Biochemist: The target is Prp, a bacterial cysteine protease involved in ribosomal protein processing, and the binder is a nanobody.

Target: MIKVHLIKKDDQYISLEVVGHANYAEHGQDLVCAAVSAIVIGGFNAFNDSDIKSIELKEGYAFVEVDLNKGQEVLKVLEIQLKTLEESYPKYIKIK

Starting binder: EVQLVESGGGLVQAGGSLRLSCVASGIIIELKALAWYRQPPGNERDWVATIFKTHLNYADSVKGRFTVSRDNAKNTLYLQMNSLEPEDTATYYCWDNLSRIWGQGTLVTVSS

Computed backbone of the complex, before any changes:
């Protein structure tokens, strides 16, 4: 199961963490893993580099933290895309 | 078809340097999160370094000695390894986060 942890404070996005999306998925699970990877890597590319406070990408792990009031629209799109995916595949992805 | 091909490994004395290359085909590396991993003999594969946009991340064990870089025109990822230690002996792999593809690996042996 892919776990997504989105942190907000005072209606401001702070960070996004995605765990379990880079494993050697078998069968139909590859579909959800591929979708999550595209959403995460594509979304992380949409940030202005100056808006990123911290970023980490490695096998099975993706994390971004933004400076206060920065990257808000990018994180909003990421949240919507991941929630859309969760709604269709609640067995494979969970957002907290 | 996505392929990653590592090269530049070999035998080197402790304190020496090597530069590894990873040539990518079937993808354009500019927008990718690319990483180096290594697998010491008889051990698990360990993360070494990641490059994504202007952001570089390193494992604590290699900070200050290794530098990851890329040349977008050549579609190539590099790992410059300086001040090599016997503990750096491993097969080194490059990895593309999005495609989830590994290279074949290149062996680095550091003798004391």
């Amino acid at each position: 199961m892919i776990k997504v942890h989105l942190i907000k404070k005072d209606d401001q996005y702070i960070s996004l963490e995605v765990v379990g999306h880079a494993n050697y998925a078998e069968h139909g699970q590859d579909l959800v893993c591929a979708a999550v990877s595209a959403i995460v890597i594509g979304g992380f590319n949409a940030f202005n580099d100056s808006d990123i406070k911290s970023i980490e990408l490695k096998e099975g792990y993706a994390f971004v933290e933004v400076d206060l009031n920065k990257g808000q629209e990018v994180l909003k799109v990421l949240e919507i895309q991941l929630k859309t995916l969760e709604e269709s595949y609640p067995k494979y992805i969970k957002i907290k | 078809e996505v392929q990653l091909v590592e090269s530049g490994g070999g035998l080197v004395q402790a304190g020496g340097s090597l530069r590894l290359s990873c040539v990518a085909s079937g993808i354009i590396i500019e927008l990718k999160a690319l990483a180096w991993y290594r697998q010491p003999p008889g051990n698990e594969r360990d993360w070494v370094a990641t490059i994504f946009k202007t952001h570089l991340n390193y494992a604590d064990s290699v900070k200050g000695r290794f530098t990851v870089s890329r040349d977008n025109a050549k579609n190539t990822l590099y790992l410059q390894m300086n001040s090599l230690e016997p503990e750096d002996t491993a097969t080194y792999y490059c990895w593309d986060n999005l495609s989830r593809i590994w290279g074949q690996g290149t062996l680095v042996t550091v003798s004391s």

Where is the site?

Structural biologist: It spans target helical residues from D30 to D49, the strand from I55 to K58, and nearby loops. Numbering is sequential along each chain, without an antibody scheme. All structures and binding effects here are computed, not measured.

Biochemist: Each candidate faces the reference, the best design so far. Binder K53, in CDR2, salt-bridges target D49 and hydrogen-bonds to the backbone of N45 and F47. Is K53→Y predicted to bind better or worse?

Structural biologist: Neither, it's about the same. Tyrosine keeps the F47 bond and lies against target N48 and D49, while neighbouring contacts shuffle. The salt bridge seems replaceable, but lysine stays.

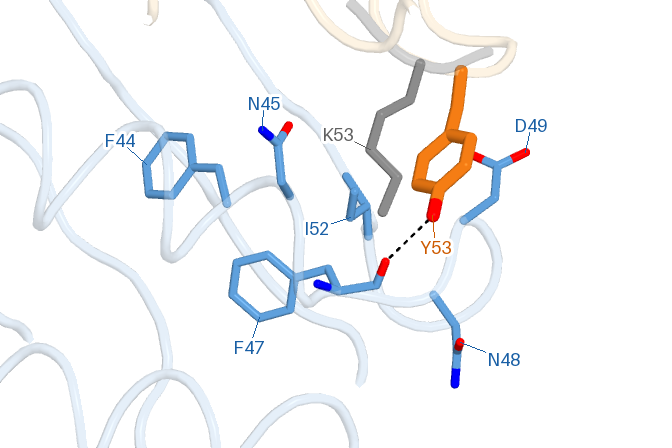
K53→Y near target N45, F47, N48 and D49, with the old side chain gray, the new orange and the target blue. Dashes in these pictures mark polar contacts in a single prediction; the discussion ignores those that don't recur across predictions.

Biochemist: Binder L98, in CDR3, rests on target S37 and A38. Would L98→E hurt the grip?

Structural biologist: No, predicted binding holds steady. Glutamate reaches only A38, suggesting that leucine's nonpolar contact contributes little. The reference is unchanged.

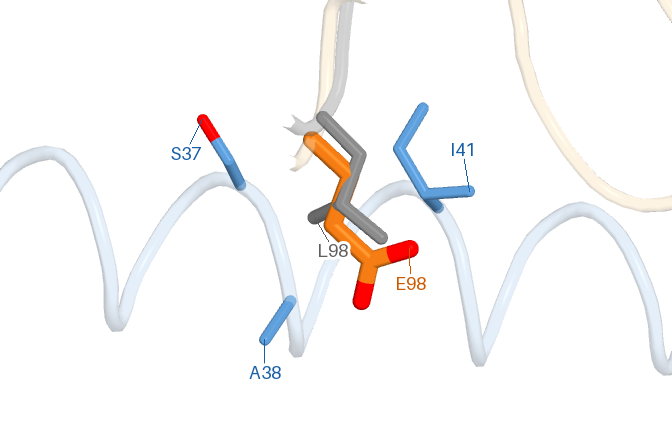
L98→E beside target S37, A38 and I41.

Biochemist: In CDR2, binder T54 hydrogen-bonds to target D49, and H55 touches target I52 and I55. Does T54→I with H55→F gain or lose affinity?

Structural biologist: It gains predicted affinity and becomes the reference. Isoleucine trades the bond for packing on D49, and phenylalanine covers D49 and both target isoleucines. A greasier ring plausibly suits them, though neither substitution can take sole credit.

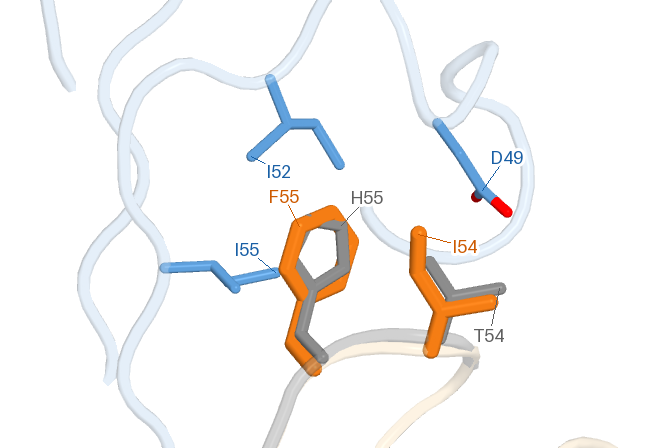
T54→I and H55→F with target D49, I52 and I55.

Biochemist: Binder F52, also in CDR2, nestles against target F44, N45, I55 and L57. Does F52→L favour binding or disfavour it?

Structural biologist: The prediction strongly disfavours it. Leucine keeps F44 and L57 but loses N45 and I55, probably because it underfills this largely hydrophobic patch.

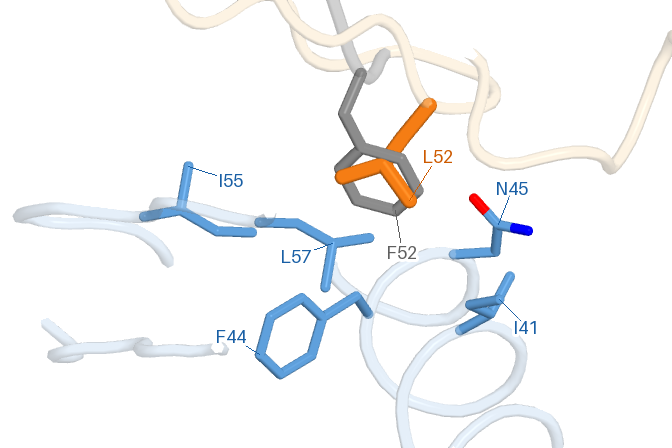
F52→L among target F44, N45, I55 and L57.

Biochemist: What affinity change is expected from F55→P, replacing the ring over target D49, I52 and I55?

Structural biologist: A large decrease. No reliable bound arrangement emerges, so there are no contacts to interpret. Proline removes the ring and restricts the backbone, and either could matter.

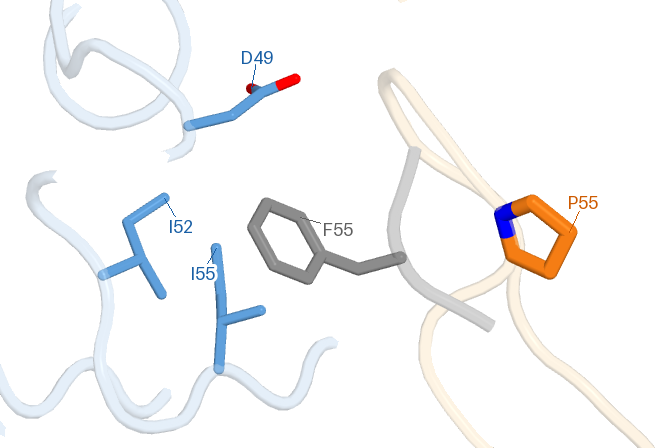
F55→P near target D49, I52 and I55.

Biochemist: Binder L31, in CDR1, touches target N45 and makes a backbone hydrogen bond to it. Would L31→W be a stronger or weaker candidate?

Structural biologist: Neither; it is modelled as equivalent. Tryptophan keeps both interactions, and its bulk finds no new partner. Leucine stays.

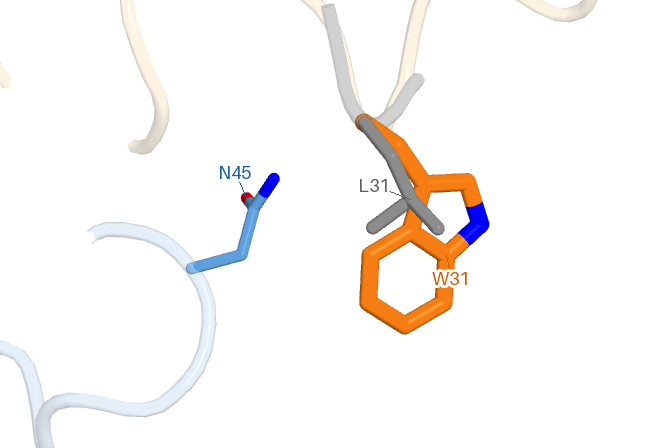
L31→W beside target N45.

Biochemist: Back to binder F55, on target D49, I52 and I55. Should I expect better or worse binding from F55→R?

Structural biologist: Much worse, by prediction. Arginine still touches both isoleucines and hydrogen-bonds to the target backbone at D49 and I52. Those bonds apparently cannot repay putting a flexible, charged group on a nonpolar surface.

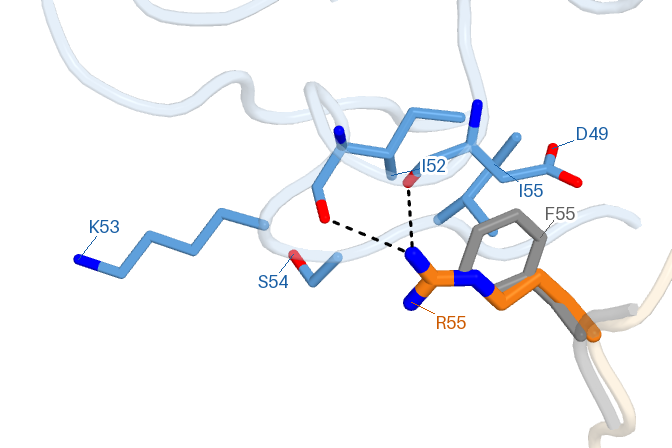
F55→R with target D49, I52 and I55.

Biochemist: Binder N97, in CDR3, leans on target I41. Would N97→G weaken the hold?

Structural biologist: No, it improves predicted binding, making this the reference. Glycine only grazes target S37 and I41, while binder R100 gains contact with target C33. Perhaps removing a polar side chain from beside I41 helps, or glycine lets the loop settle.

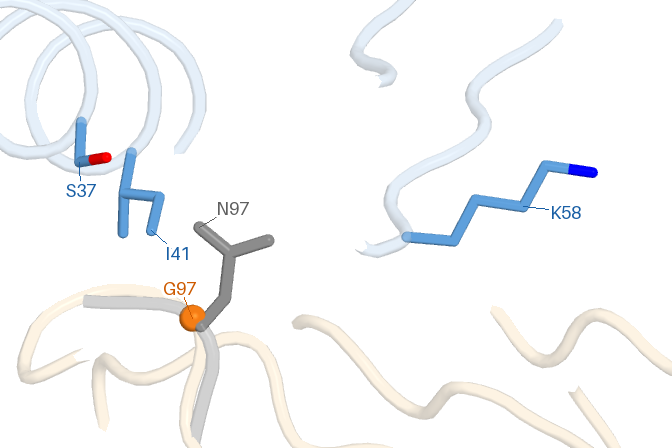
N97→G near target S37 and I41.

Biochemist: That CDR3 residue, R100, now salt-bridges target D30 and touches Y24 and C33. Does R100→K gain or lose affinity?

Structural biologist: Neither; computed affinity is essentially unchanged. Lysine exchanges those contacts for a hydrogen bond to target S37, so arginine's arrangement looks optional. It remains in the reference.

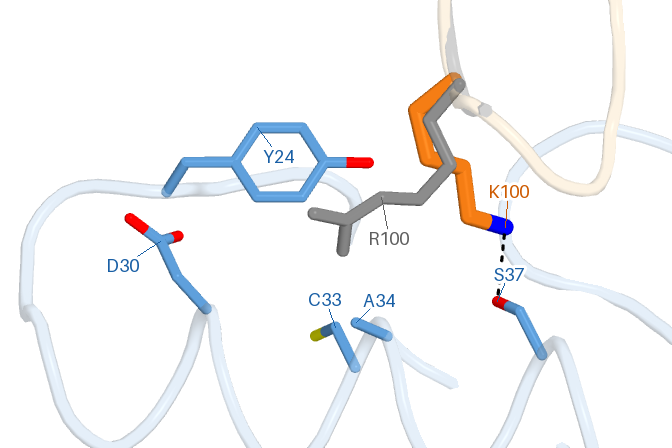
R100→K near target Y24, D30, C33 and S37.

Biochemist: Binder I54 sits against target D49. Does I54→V favour binding?

Structural biologist: The prediction leans neither way. Valine makes the same contact, so the extra carbon seems unimportant. Isoleucine stays.

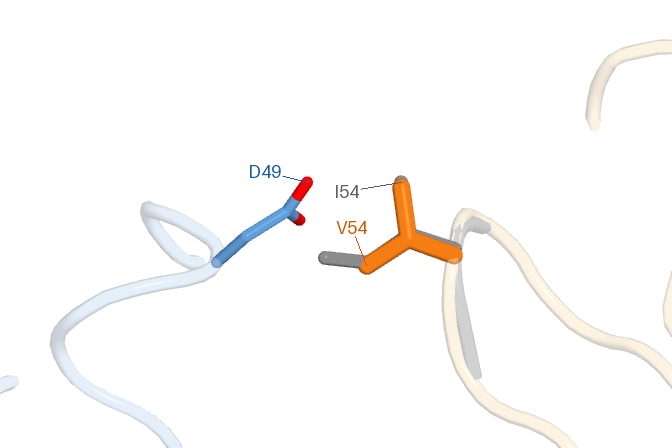
I54→V against target D49.

Biochemist: Binder K32, in CDR1, has no consistent target partner. What change is expected from K32→D?

Structural biologist: An increase in predicted affinity, and this becomes the reference. Aspartate merely brushes target I41, and binder R100 adds contact with target S37. That hardly explains the gain; charge or loop shape may be involved.

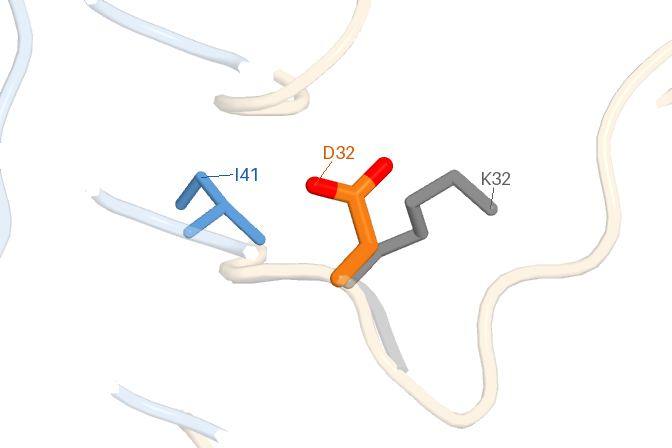
K32→D near target I41.

Biochemist: Binder R100 now pairs with target D30 and lies along C33, A34 and S37. Would R100→G be stronger or weaker?

Structural biologist: Neither; the predictions are comparable, and the reference stands. Glycine makes no lasting contact, while binder L98 shifts from target A38 to I41. That shift may compensate, or arginine's contacts may be worth little.

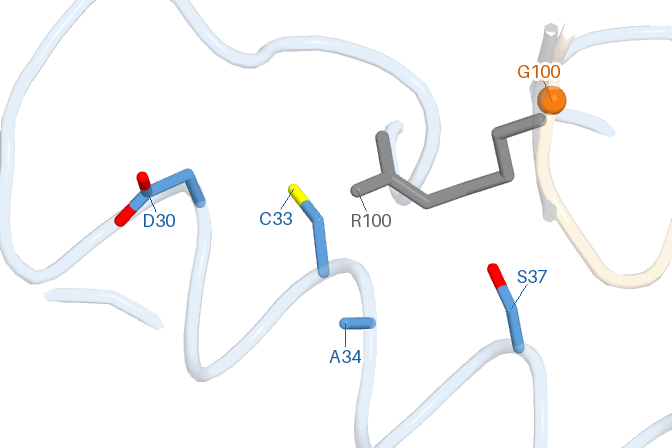
R100→G with target D30, C33, A34 and S37.

Biochemist: Consider L31→I with R100→V, changing the binder's contacts at target N45 and the D30 to S37 stretch. Better or worse?

Structural biologist: Worse; predicted binding drops. Isoleucine keeps the backbone bond to N45 but loses the packing, and valine scarcely reaches S37. Since position 100 tolerates glycine, I suspect position 31, although valine's branching could also be responsible.

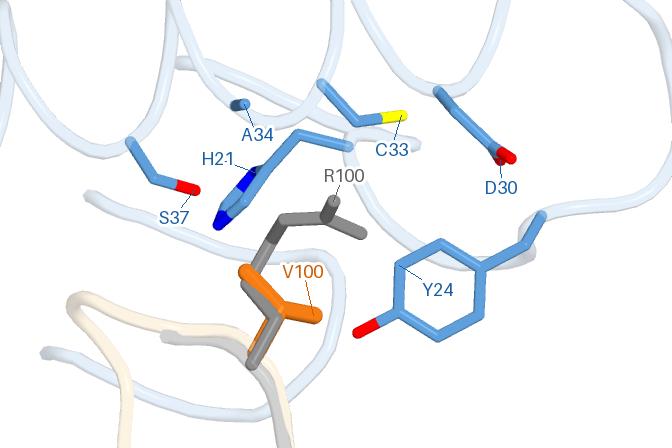
R100→V, one of the paired substitutions, near target D30, C33, A34 and S37.

Biochemist: Would R100→S, in place of the arginine bridging to target D30, hurt the grip?

Structural biologist: No, modelled binding holds level. Serine touches target Y24, and binder L98 picks up target I41. The salt bridge again appears dispensable, but nothing is gained.

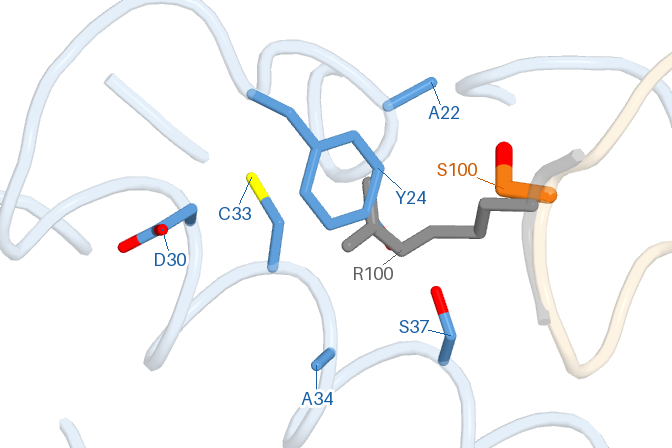
R100→S near target Y24, D30 and C33.

Biochemist: Binder E30, in CDR1, has no regular contact. Does E30→R gain or lose affinity alongside R100→G, which replaces the partner of target D30?

Structural biologist: Neither, according to the prediction. Neither new residue engages the target steadily, and the result resembles R100→G alone. Reversing charge in CDR1 is evidently no general recipe, so the reference stands.

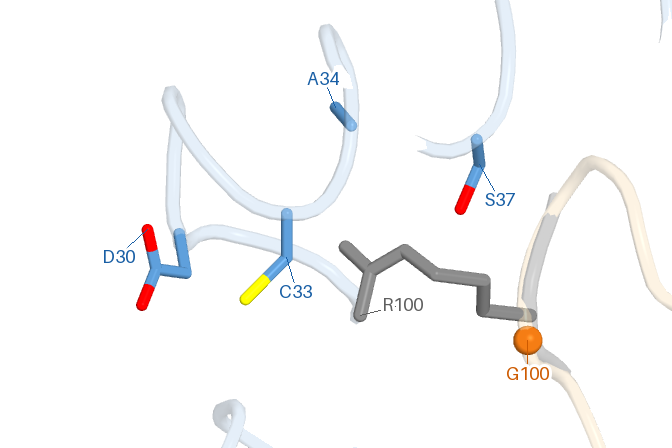
R100→G, from the candidate also carrying E30→R, with target D30, C33, A34 and S37.

Biochemist: Binder A33, in CDR1, touches target L57, which binder F52 shares along with F44, N45 and I55. Does A33→K with F52→L favour binding?

Structural biologist: It is heavily disfavoured in the prediction, with no trustworthy complex. F52→L was already damaging alone. Lysine may crowd target L57, but its effect cannot be separated.

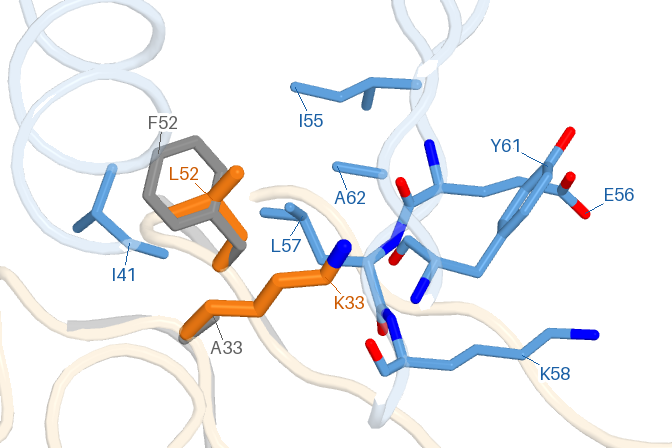
A33→K and F52→L laid onto the earlier design's pose, near target I41, I55 and L57.

Biochemist: Binder F52 and F55 together cover target F44, N45, D49, I52, I55 and L57. What is expected from F52→M with F55→Y?

Structural biologist: A decrease in computed affinity. Methionine touches target I41, F44 and L57, while tyrosine leaves D49 and I52 for I55, E56 and L57. Binder K53 also loses its salt bridge and F47 bond. The loop seems to fit less well, through either substitution or both.

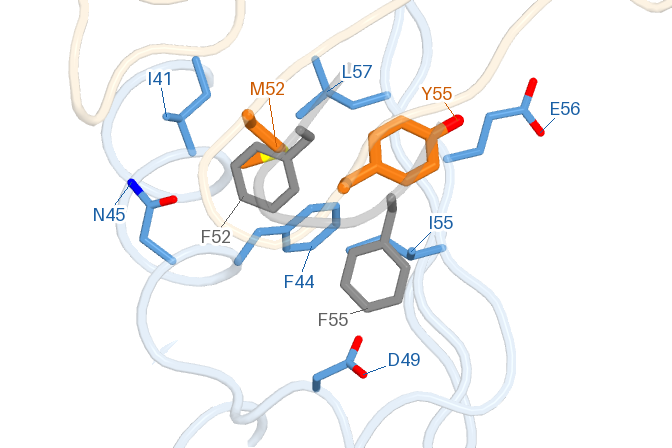
F52→M and F55→Y with target F44, D49, I55, E56 and L57.

Biochemist: At those same two rings, would F52→Y with F55→Q be stronger or weaker?

Structural biologist: Weaker, the prediction suggests. Tyrosine retains the old packing and adds hydrogen bonds to target I41 and N45, but glutamine touches only target I55. Lost nonpolar coverage may be the cost, or burying the hydroxyl; the pair cannot tell us which.

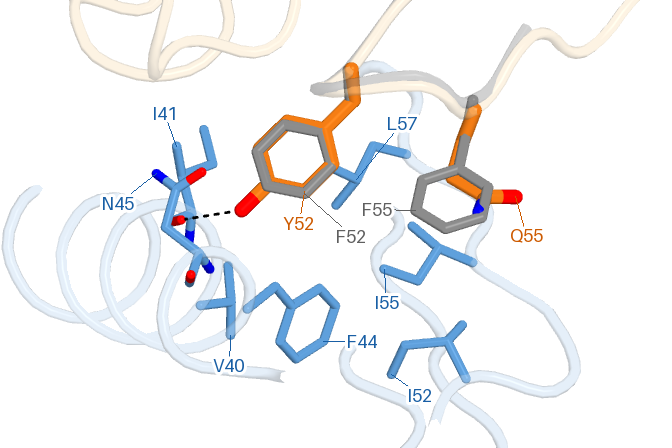
F52→Y and F55→Q with target I41, F44, N45, I52 and I55.

Biochemist: Which design comes out best overall?

Structural biologist: The one carrying K32→D, T54→I, H55→F and N97→G. It is predicted to bind far better than the start, with a confidently modelled interface.

Final binder: EVQLVESGGGLVQAGGSLRLSCVASGIIIELDALAWYRQPPGNERDWVATIFKIFLNYADSVKGRFTVSRDNAKNTLYLQMNSLEPEDTATYYCWDGLSRIWGQGTLVTVSS

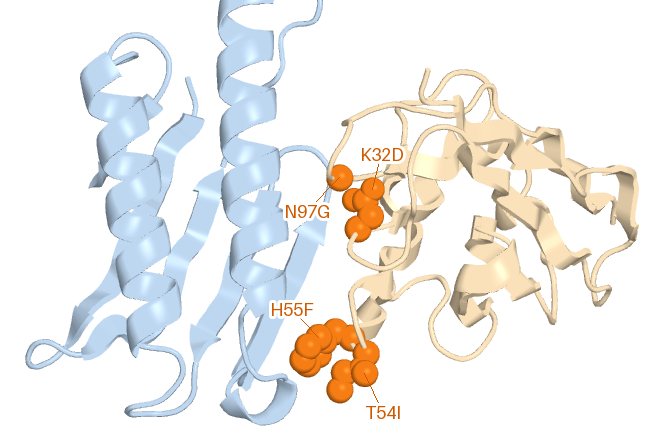
The final complex, with the target pale blue, the binder pale orange and side chains differing from the start as orange spheres.

Biochemist: So what does this target want from a binder?

Structural biologist: The predictions favor phenylalanine at binder positions 52 and 55, covering target F44, I52, I55 and L57. They also favor glycine at 97 and aspartate at 32, for less certain reasons. Isoleucine and valine serve equally at 54, while 53, 98 and especially 100 tolerate changes, even losing salt bridges.

Binder T50, Y37, W47, W95 and W102 line target L57 to E59, though their importance is untested. The predictions support keeping packing against target N45 from binder position 31, and argue against shrinking the side chain at 52 or putting proline or arginine at 55. Extra hydrogen bonds look like poor compensation for disturbing those two rings.